Researcher: The site on this CSD domain-containing protein from Pedobacter mixes aromatic and aliphatic side chains on strands with polar and charged loops. How can an antibody Fv satisfy both kinds of chemistry?

The target is: MRLGTVKFYDDEKGFGLITPSNGGKDLVVSAQGLVDKIKTKNIVVFDLNFSNSNVEVIKVSVLKS

The starting Fv, numbered sequentially along each chain, is: VH: EVQLVESGGGLVQPGGSLRLSCAASGFTFDIAEIHWVRQAPGKGLEWVASIRIIRGKTSYADSVKGRFTISADTSKNTAYLQMNSLRAEDTAVYYCARSGQYSVYNFFPYWGQGTLVTVSS VL: DIQMTQSPSSLSASVGDRVTITCRASQSIDDELAWYQQKPGKAPKLLIYSARYLSSGVPSRFSGSRSGTDFTLTISSLQPEDFATYYCQQDNGTPVPLITFGQGTKVEIK

Folding the sequences together gives this model.
């Protein structure tokens, strides 16, 4: 389980960026990776999926505030 | 059906300039991270530059900083490598490569065919 | 910068042999390492990503493993099409990507 902050999410284009809390580059997230609707500054938890020669962000959930 | 096609290679004198193109298709270009990797004749692979298109963030190997500029034109689905002040040691086949779509890490399942740049007097 | 030291630089092997190639990172890179195969005149082909995951379409005779900063590519039973040069590649995972390839290992027919 990983933590991050939503930098932005574009509802029309169906993608956005999450800044991981432990450092590293901003991660692209698609609509398919979301459990919750997300917006700028949301703190999220997420997992990684290893499939099809790819490592993707999945199961993105918002920590309630 | 991901395709990357490099063009613009050729023979150029030291100190000269050349612009390489990487025409992309079969994926969402706006969110891609495009890399240039070169290989001198008979030598290994050397990473050159990258652009993360969503934010326009660029990075360069020390060997090319200040001389090469990577850019992208989303209206043409094309990345570019502008190479200035070319040196003999820049002679190589230049590949464009892409990480997996939505990828956390820069591992390259997709490569172009390469374009040869020869820097010689 | 992270340096990748790949060994051996070349090896000769027969069809059916088990082949092992190693890369050592100069500092910890977690599992952020890939292996590529390259044949003359062709672009590299991704074999293994994240140290141990098989890329799509790659035969199961290829495998990857990690012990600390030592990474291993193994071909369990070498086939005629496996004679090529192999490269490891790291991604350091920082906000400013710095990507480094090993020097390569040429696998030749004995």
């Amino acid at each position: 389980m990983r933590l991050g902050t939503v930098k932005f999410y574009d509802d029309e284009k169906g993608f956005g960026l999450i800044t991981p809390s432990n450092g590293g580059k901003d991660l692209v997230v698609s609509a398919q990776g979301l459990v919750d609707k997300i917006k700028t500054k949301n703190i999220v938890v997420f997992d990684l999926n290893f499939s099809n020669s790819n490592v993707e962000v999945i199961k993105v959930s918002v920590l309630k505030s | 059906e991901v395709q990357l096609v490099e063009s613009g290679g050729g023979l150029v004198q030291p100190g000269g300039s050349l612009r390489l193109s990487c025409a992309a298709s079969g994926f969402t270009f706006d969110i891609a991270e495009i890399h240039w990797v070169r290989q001198a004749p008979g030598k290994g692979l050397e990473w050159v530059a990258s652009i993360r298109i969503i934010r326009g963030k660029t990075s360069y190997a020390d060997s090319v900083k200040g001389r090469f500029t990577i850019s992208a034109d989303t209206s043409k689905n094309t990345a570019y490598l502008q190479m200035n002040s070319l040196r003999a040691e820049d002679t190589a086949v230049y590949y464009c490569a892409r990480s997996g779509q939505y990828s956390v890490y820069n591992f390259f399942p997709y490569w172009g065919q390469g374009t040869l740049v020869t820097v010689s007097s | 910068d992270i340096q990748m030291t790949q060994s051996p630089s070349s090896l000769s092997a027969s069809v059916g042999d088990r082949v092992t190639i190693t890369c050592r990172a100069s500092q910890s890179i977690d599992d952020e390492l890939a292996w590529y195969q390259q044949k003359p005149g062709k672009a590299p082909k991704l074999l293994i990503y994240s140290a141990r995951y098989l890329s799509s379409g790659v035969p199961s005779r290829f495998s990857g493993s990690r012990s600390g900063t030592d990474f291993t590519l193994t071909i369990s039973s070498l086939q005629p099409e496996d004679f090529a040069t192999y490269y490891c590649q790291q991604d350091n995972g920082t906000p400013v990507p710095l990507i480094t390839f090993g020097q390569g290992t040429k696998v030749e027919i004995k």

Modeller: Each mutant is compared with the template, the best design so far. All structures and binding effects here are computed estimates awaiting experimental confirmation.

Researcher: Is binding preserved, improved or reduced by swapping heavy proline 109 to aspartate?

Modeller: Reduced, in the prediction. This CDR-H3 proline only grazes target Ser53, and the mutant cannot be placed reliably. A carboxylate may be costly to shield from water there.

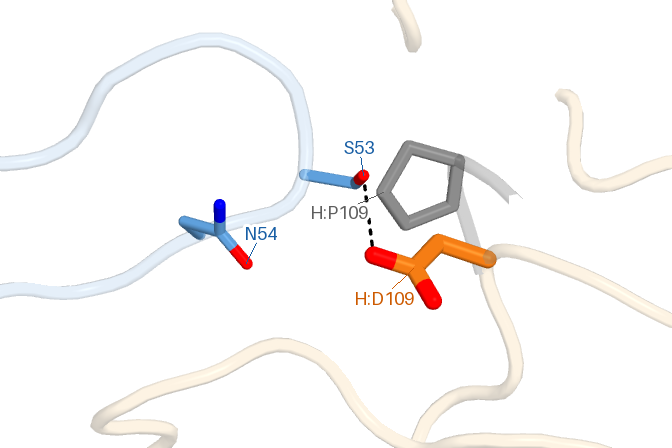
Heavy proline 109 to aspartate near target Ser53 and Asn54, with the old side chain gray, the new orange and the target blue. Each close-up shows one of several predicted models, with close polar atoms joined by dashes; a bond that most other predictions lack is treated as absent in the text.

Researcher: Do heavy glycine 100 to lysine, light glycine 93 to asparagine and light valine 96 to leucine together improve on the template?

Modeller: No, a predicted step backward. In the template, heavy Gly100 brushes target Asn54, light Gly93 brushes target Gly24 and Lys25, and light Val96 has no consistent partner. The mutant's geometry is uncertain, so no single swap takes the blame.

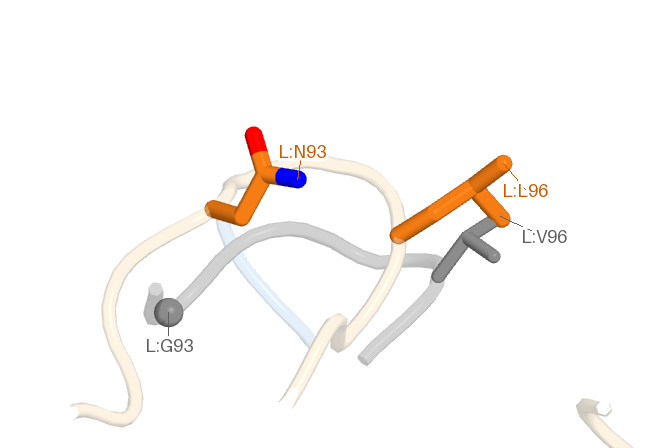
Light glycine 93 to asparagine and valine 96 to leucine, overlaid on the template's pose.

Researcher: Is the binder stronger or weaker with heavy glycine 100 to lysine, heavy glutamine 101 to glutamate and light glycine 93 to asparagine?

Modeller: Weaker, as modelled. Heavy Gln101 hydrogen-bonds to target Asn54 through its backbone, which glutamate could also do, but no dependable arrangement emerges. Both glycine swaps recur from the previous mutant, making them suspects.

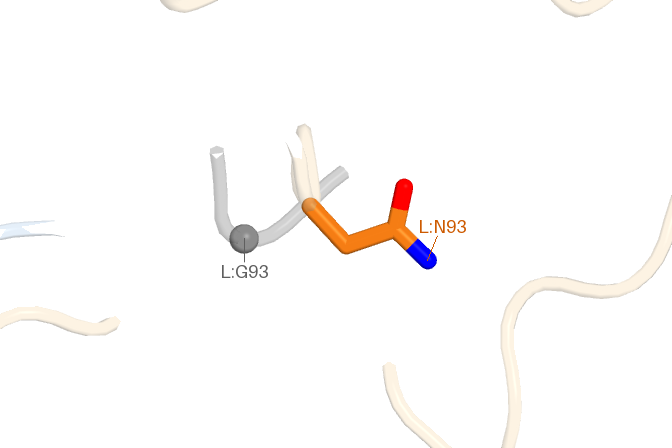
Light glycine 93 to asparagine, overlaid on the template's pose.

Researcher: What is predicted for light serine 55 to leucine?

Modeller: Decline. This CDR-L2 serine hydrogen-bonds to target Ser53. Leucine lacks a hydroxyl and needs more room, either of which could matter, though its contacts are unresolved.

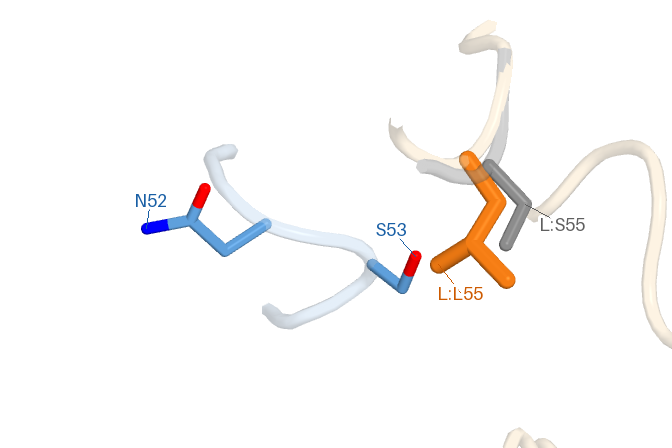
Light serine 55 to leucine, overlaid on the template's pose near target Asn52 and Ser53.

Researcher: Does combining heavy serine 99 to asparagine, heavy proline 109 to valine and light glycine 93 to asparagine enhance binding?

Modeller: Yes, predicted binding improves, and this becomes the template. Heavy Val109 rests against target Ser53 and light Asn93 against target Lys25, where their predecessors hardly reach. Heavy position 99 still has no lasting target contact. Target Lys25 loses a hydrogen bond from heavy Asn106, but also its closeness to the like charge of heavy Arg52. Fuller packing may explain the gain, which belongs to the swaps as a group.

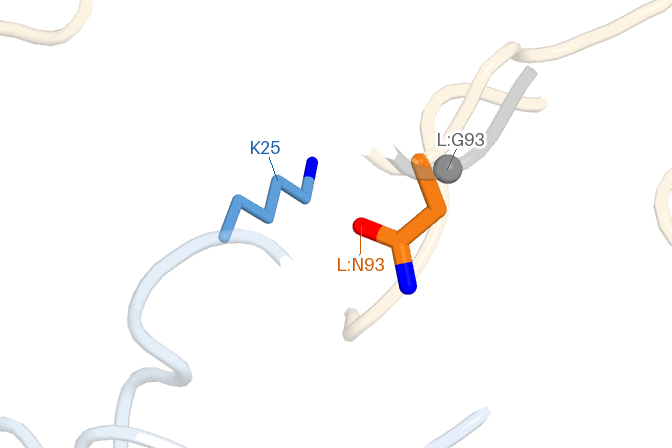
Light glycine 93 to asparagine beside target Lys25.

Researcher: Is binding preserved, improved or reduced with heavy tyrosine 102 to aspartate, light serine 50 to glycine and light serine 55 to threonine?

Modeller: Greatly reduced, by prediction. In the template, heavy Tyr102 covers target Val28, Ser30 and Glu56, light Ser50 meets target Phe50, and light Ser55 bonds to target Ser53. The mutant has no trustworthy placement. Trading a ring for an acid near target Glu56 could cost packing and add repulsion, but that swap is not isolated.

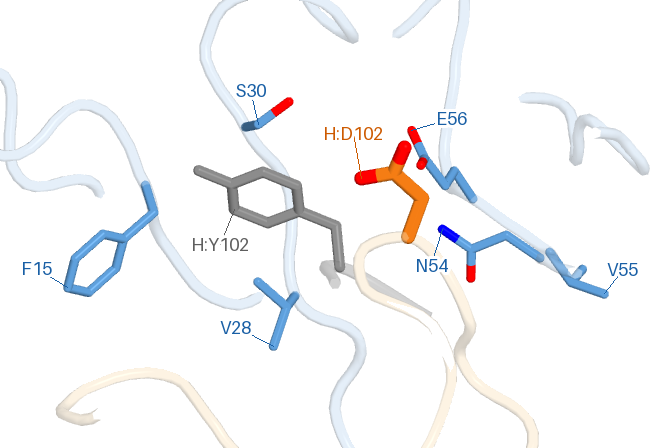
Heavy tyrosine 102 to aspartate, overlaid on the template's pose near target Val28, Ser30 and Glu56.

Researcher: Is heavy glycine 100 to lysine alone an improvement?

Modeller: No, a large predicted step backward. The glycine just touches target Asn54, and the lysine mutant's position is unclear. A long, charged side chain probably fits poorly against this loop, which may also explain the earlier combinations containing it.

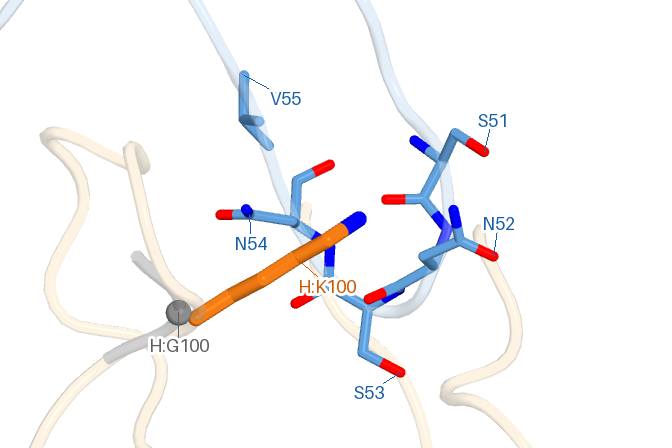
Heavy glycine 100 to lysine, overlaid on the template's pose near target Ser51 through Val55.

Researcher: Does heavy isoleucine 53 to leucine give a stronger or weaker binder?

Modeller: A stronger one, as computed, and it becomes the template. Neither side chain steadily touches the target. Elsewhere, light Tyr49 gains a hydrogen bond to the backbone of target Ser53, while heavy Val104 loses contact with target Glu56. The benefit seems indirect, and local contacts do not explain it.

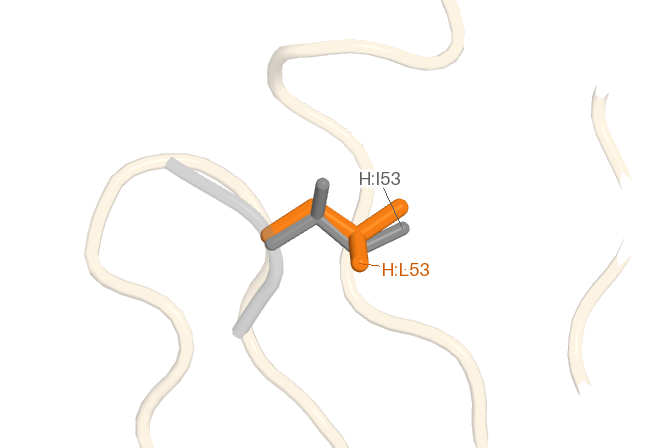
Heavy isoleucine 53 to leucine in close-up.

Researcher: What is the predicted consequence of light valine 96 to leucine?

Modeller: Essentially none, so valine stays. Neither residue holds a target contact. Light Asp91 gains a salt bridge to target Lys25 while heavy Tyr102 loses contact with target Val28, changes that may cancel.

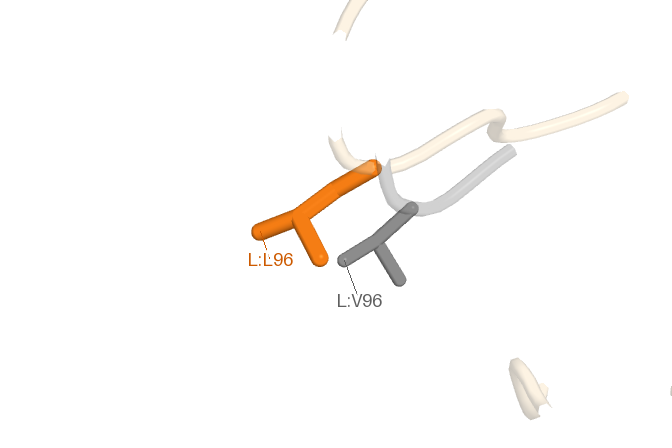
Light valine 96 to leucine in close-up.

Researcher: Do heavy aspartate 30 to glutamate, light tyrosine 49 to arginine and light serine 55 to glycine enhance binding?

Modeller: No, predicted binding falls sharply. Heavy Asp30 only skims target Lys13, but light Tyr49, a framework residue, lies against target Ser53 and Val55 and bonds to the target backbone at Ser51 and Ser53. Removing its ring along with the light Ser55 hydroxyl plausibly loosens that loop, although the new geometry is undetermined.

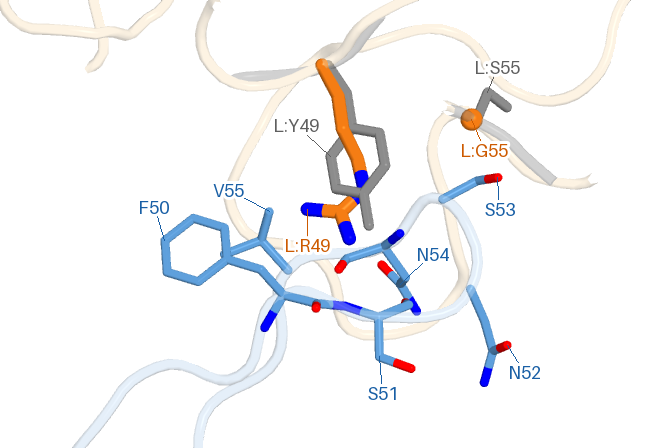
Light tyrosine 49 to arginine and serine 55 to glycine, overlaid on the template's pose near target Phe50 through Val55.

Researcher: Is binding preserved, improved or reduced following heavy arginine 52 to aspartate?

Modeller: Improved, in the prediction, and the template takes this swap. The arginine bonds to the backbone of target Asp26 but sits near positive target Lys25. Aspartate makes no persistent contact, while heavy Ile54 gains packing with target Val28. Relief of repulsion is a plausible reason, though heavy Arg55 now brings its own charge against target Lys25.

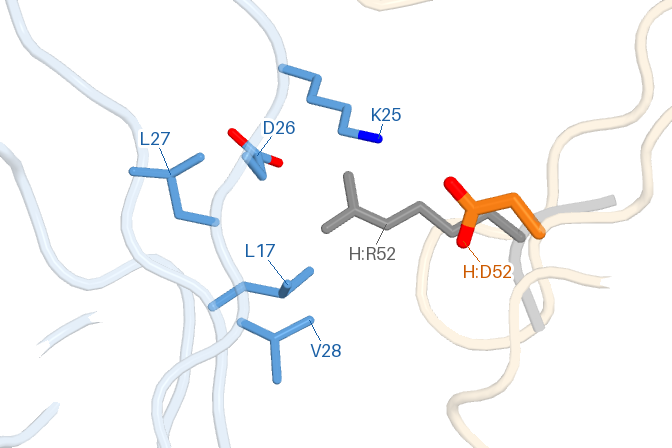
Heavy arginine 52 to aspartate near target Lys25, Asp26 and Val28.

Researcher: Do heavy arginine 55 to serine, heavy glycine 100 to histidine and light tyrosine 53 to tryptophan improve on that template?

Modeller: No, a large step backward is predicted. Heavy Ser55 gives up arginine's contacts with target Leu17, Lys25 and Asp26, while light Trp53 keeps the contact with target Phe50. Heavy His100 bonds to the backbone of target Asn52 and presses on target Ser53 and Asn54, but heavy Gln101 and Val109 lose their holds on that loop. The salt bridge from heavy Glu33 to target Lys25 also goes. The new contacts apparently cannot repay these losses.

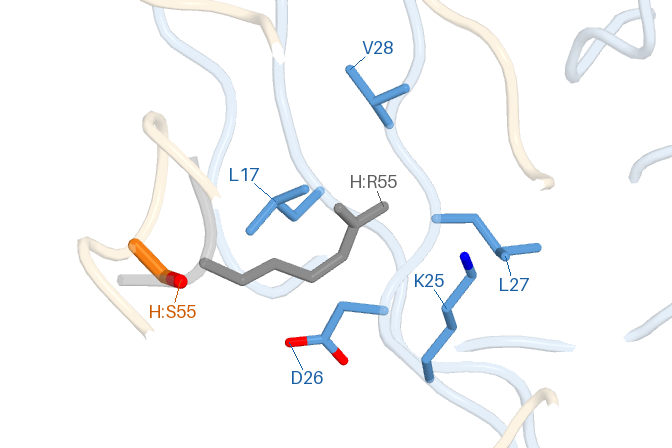
Heavy arginine 55 to serine near target Leu17, Lys25 and Asp26.

Researcher: Stronger or weaker with light serine 55 to glutamine?

Modeller: Weaker, as modelled. Glutamine keeps a hydrogen bond to target Ser53, but neighbouring light Ser56 loses one to the same residue. Alongside the leucine result, this suggests size matters even when polarity is retained.

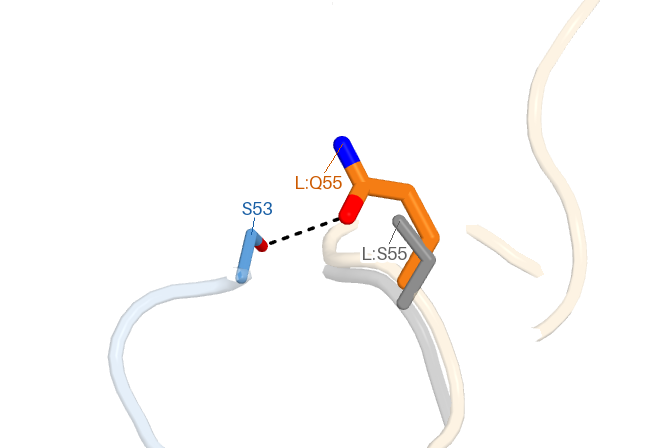
Light serine 55 to glutamine beside target Ser53.

Researcher: What is predicted for heavy glycine 100 to arginine, heavy phenylalanine 107 to tryptophan and light threonine 94 to serine?

Modeller: Decline. Heavy Arg100 lies along target Asn52 through Asn54 and bonds to the backbone there, heavy Trp107 just reaches target Val55, and light position 94 still grazes target Lys25. Packing is lost between heavy Val109 and target Ser53, and between light Tyr49 and target Phe50. Bulk at heavy position 100 may again displace its neighbours, though the other swaps could contribute.

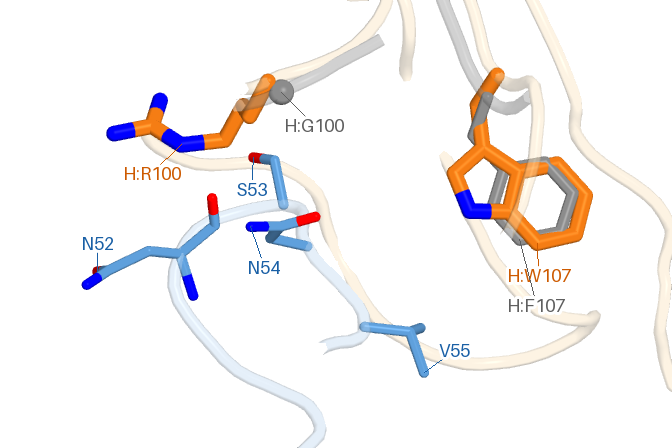
Heavy glycine 100 to arginine and phenylalanine 107 to tryptophan near target Asn52 through Val55.

Researcher: Does heavy isoleucine 54 to arginine enhance binding?

Modeller: No, it greatly reduces predicted binding. This CDR-H2 isoleucine nestles among target Phe8, Phe15, Leu17 and Val28, of which arginine keeps only Phe15 and Val28. Target Lys25 also trades heavy Glu33 for light Asp91 as its salt-bridge partner. A charged, flexible side chain seems ill suited to this hydrophobic patch.

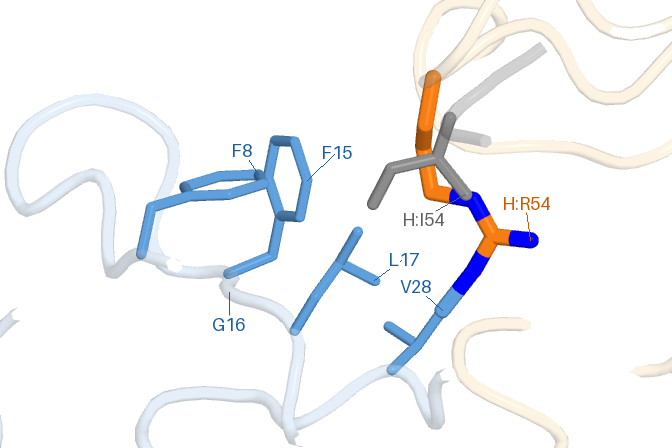
Heavy isoleucine 54 to arginine among target Phe8, Phe15, Leu17 and Val28.

Researcher: Is binding preserved, improved or reduced following light proline 95 to tyrosine?

Modeller: Preserved, by prediction, and the template keeps proline. Tyrosine loses proline's contact with target Gly24, while light Asn93 picks up packing against target Lys25, perhaps compensating.

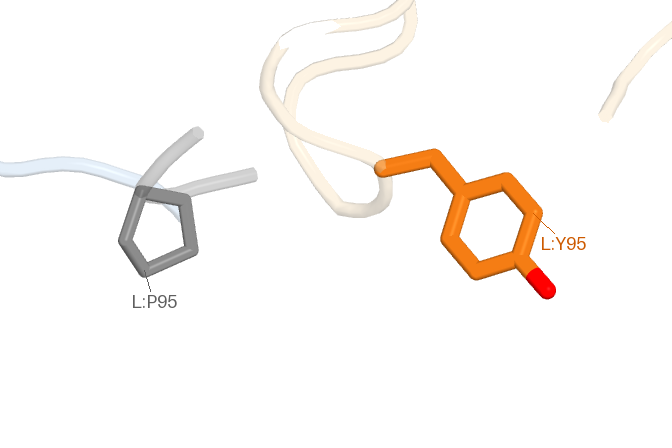
Light proline 95 to tyrosine, with the template overlaid on the mutant's pose.

Researcher: Is heavy isoleucine 31 to leucine an improvement?

Modeller: No, it is predicted to be roughly equal, so isoleucine stays. Both isomers lean on target Phe15. Heavy Asp30 loses a salt bridge to target Lys13 and heavy Ile54 its contact with target Phe8, apparently at little cost.

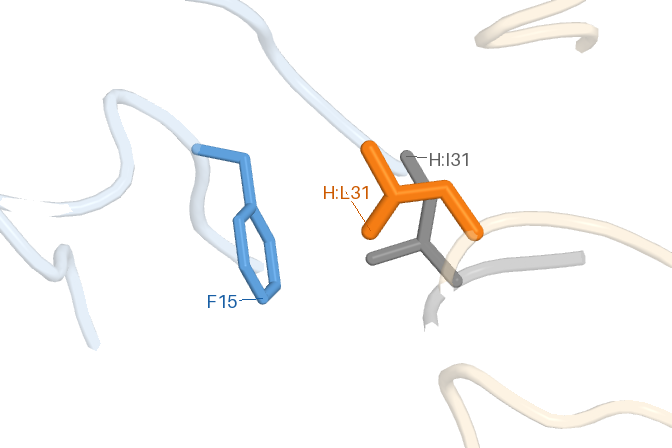
Heavy isoleucine 31 to leucine beside target Phe15.

Researcher: Which design is best overall?

Modeller: The one carrying heavy arginine 52 to aspartate, isoleucine 53 to leucine, serine 99 to asparagine and proline 109 to valine, plus light glycine 93 to asparagine. Its predicted binding is far better than the start's, with moderate confidence in the interface.

Its sequence is: VH: EVQLVESGGGLVQPGGSLRLSCAASGFTFDIAEIHWVRQAPGKGLEWVASIDLIRGKTSYADSVKGRFTISADTSKNTAYLQMNSLRAEDTAVYYCARNGQYSVYNFFVYWGQGTLVTVSS VL: DIQMTQSPSSLSASVGDRVTITCRASQSIDDELAWYQQKPGKAPKLLIYSARYLSSGVPSRFSGSRSGTDFTLTISSLQPEDFATYYCQQDNNTPVPLITFGQGTKVEIK

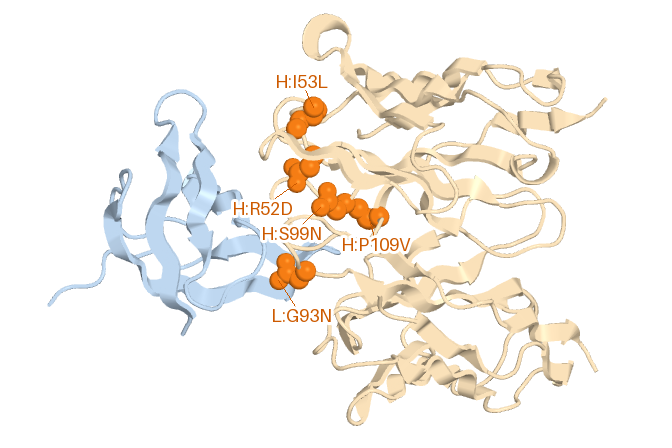
The whole final complex, with the target pale blue, the binder pale orange and side chains that differ from the start as orange spheres.

Researcher: What does this target want from a binder?

Modeller: On the patch around target Phe15, the predictions favor aliphatic side chains: isoleucine at heavy 54, and isoleucine or leucine at heavy 31. Heavy Tyr102 and Val104 extend the packing across the strands, with Val104 pairing backbone to backbone with target Val55. Near target Lys25, they favor aspartate over arginine at heavy 52, with heavy Glu33 supplying a salt bridge.

Around target Ser53, they favor keeping the aromatic light Tyr49, small hydroxyl-bearing light Ser55 and Ser56, and glycine at heavy 100, although the evidence for heavy Tyr102 and light Tyr49 comes from combined swaps. They argue against bulk at heavy 100 or light 55, aspartate at heavy 109 and arginine at heavy 54. An added contact seems to help little when it displaces those already there.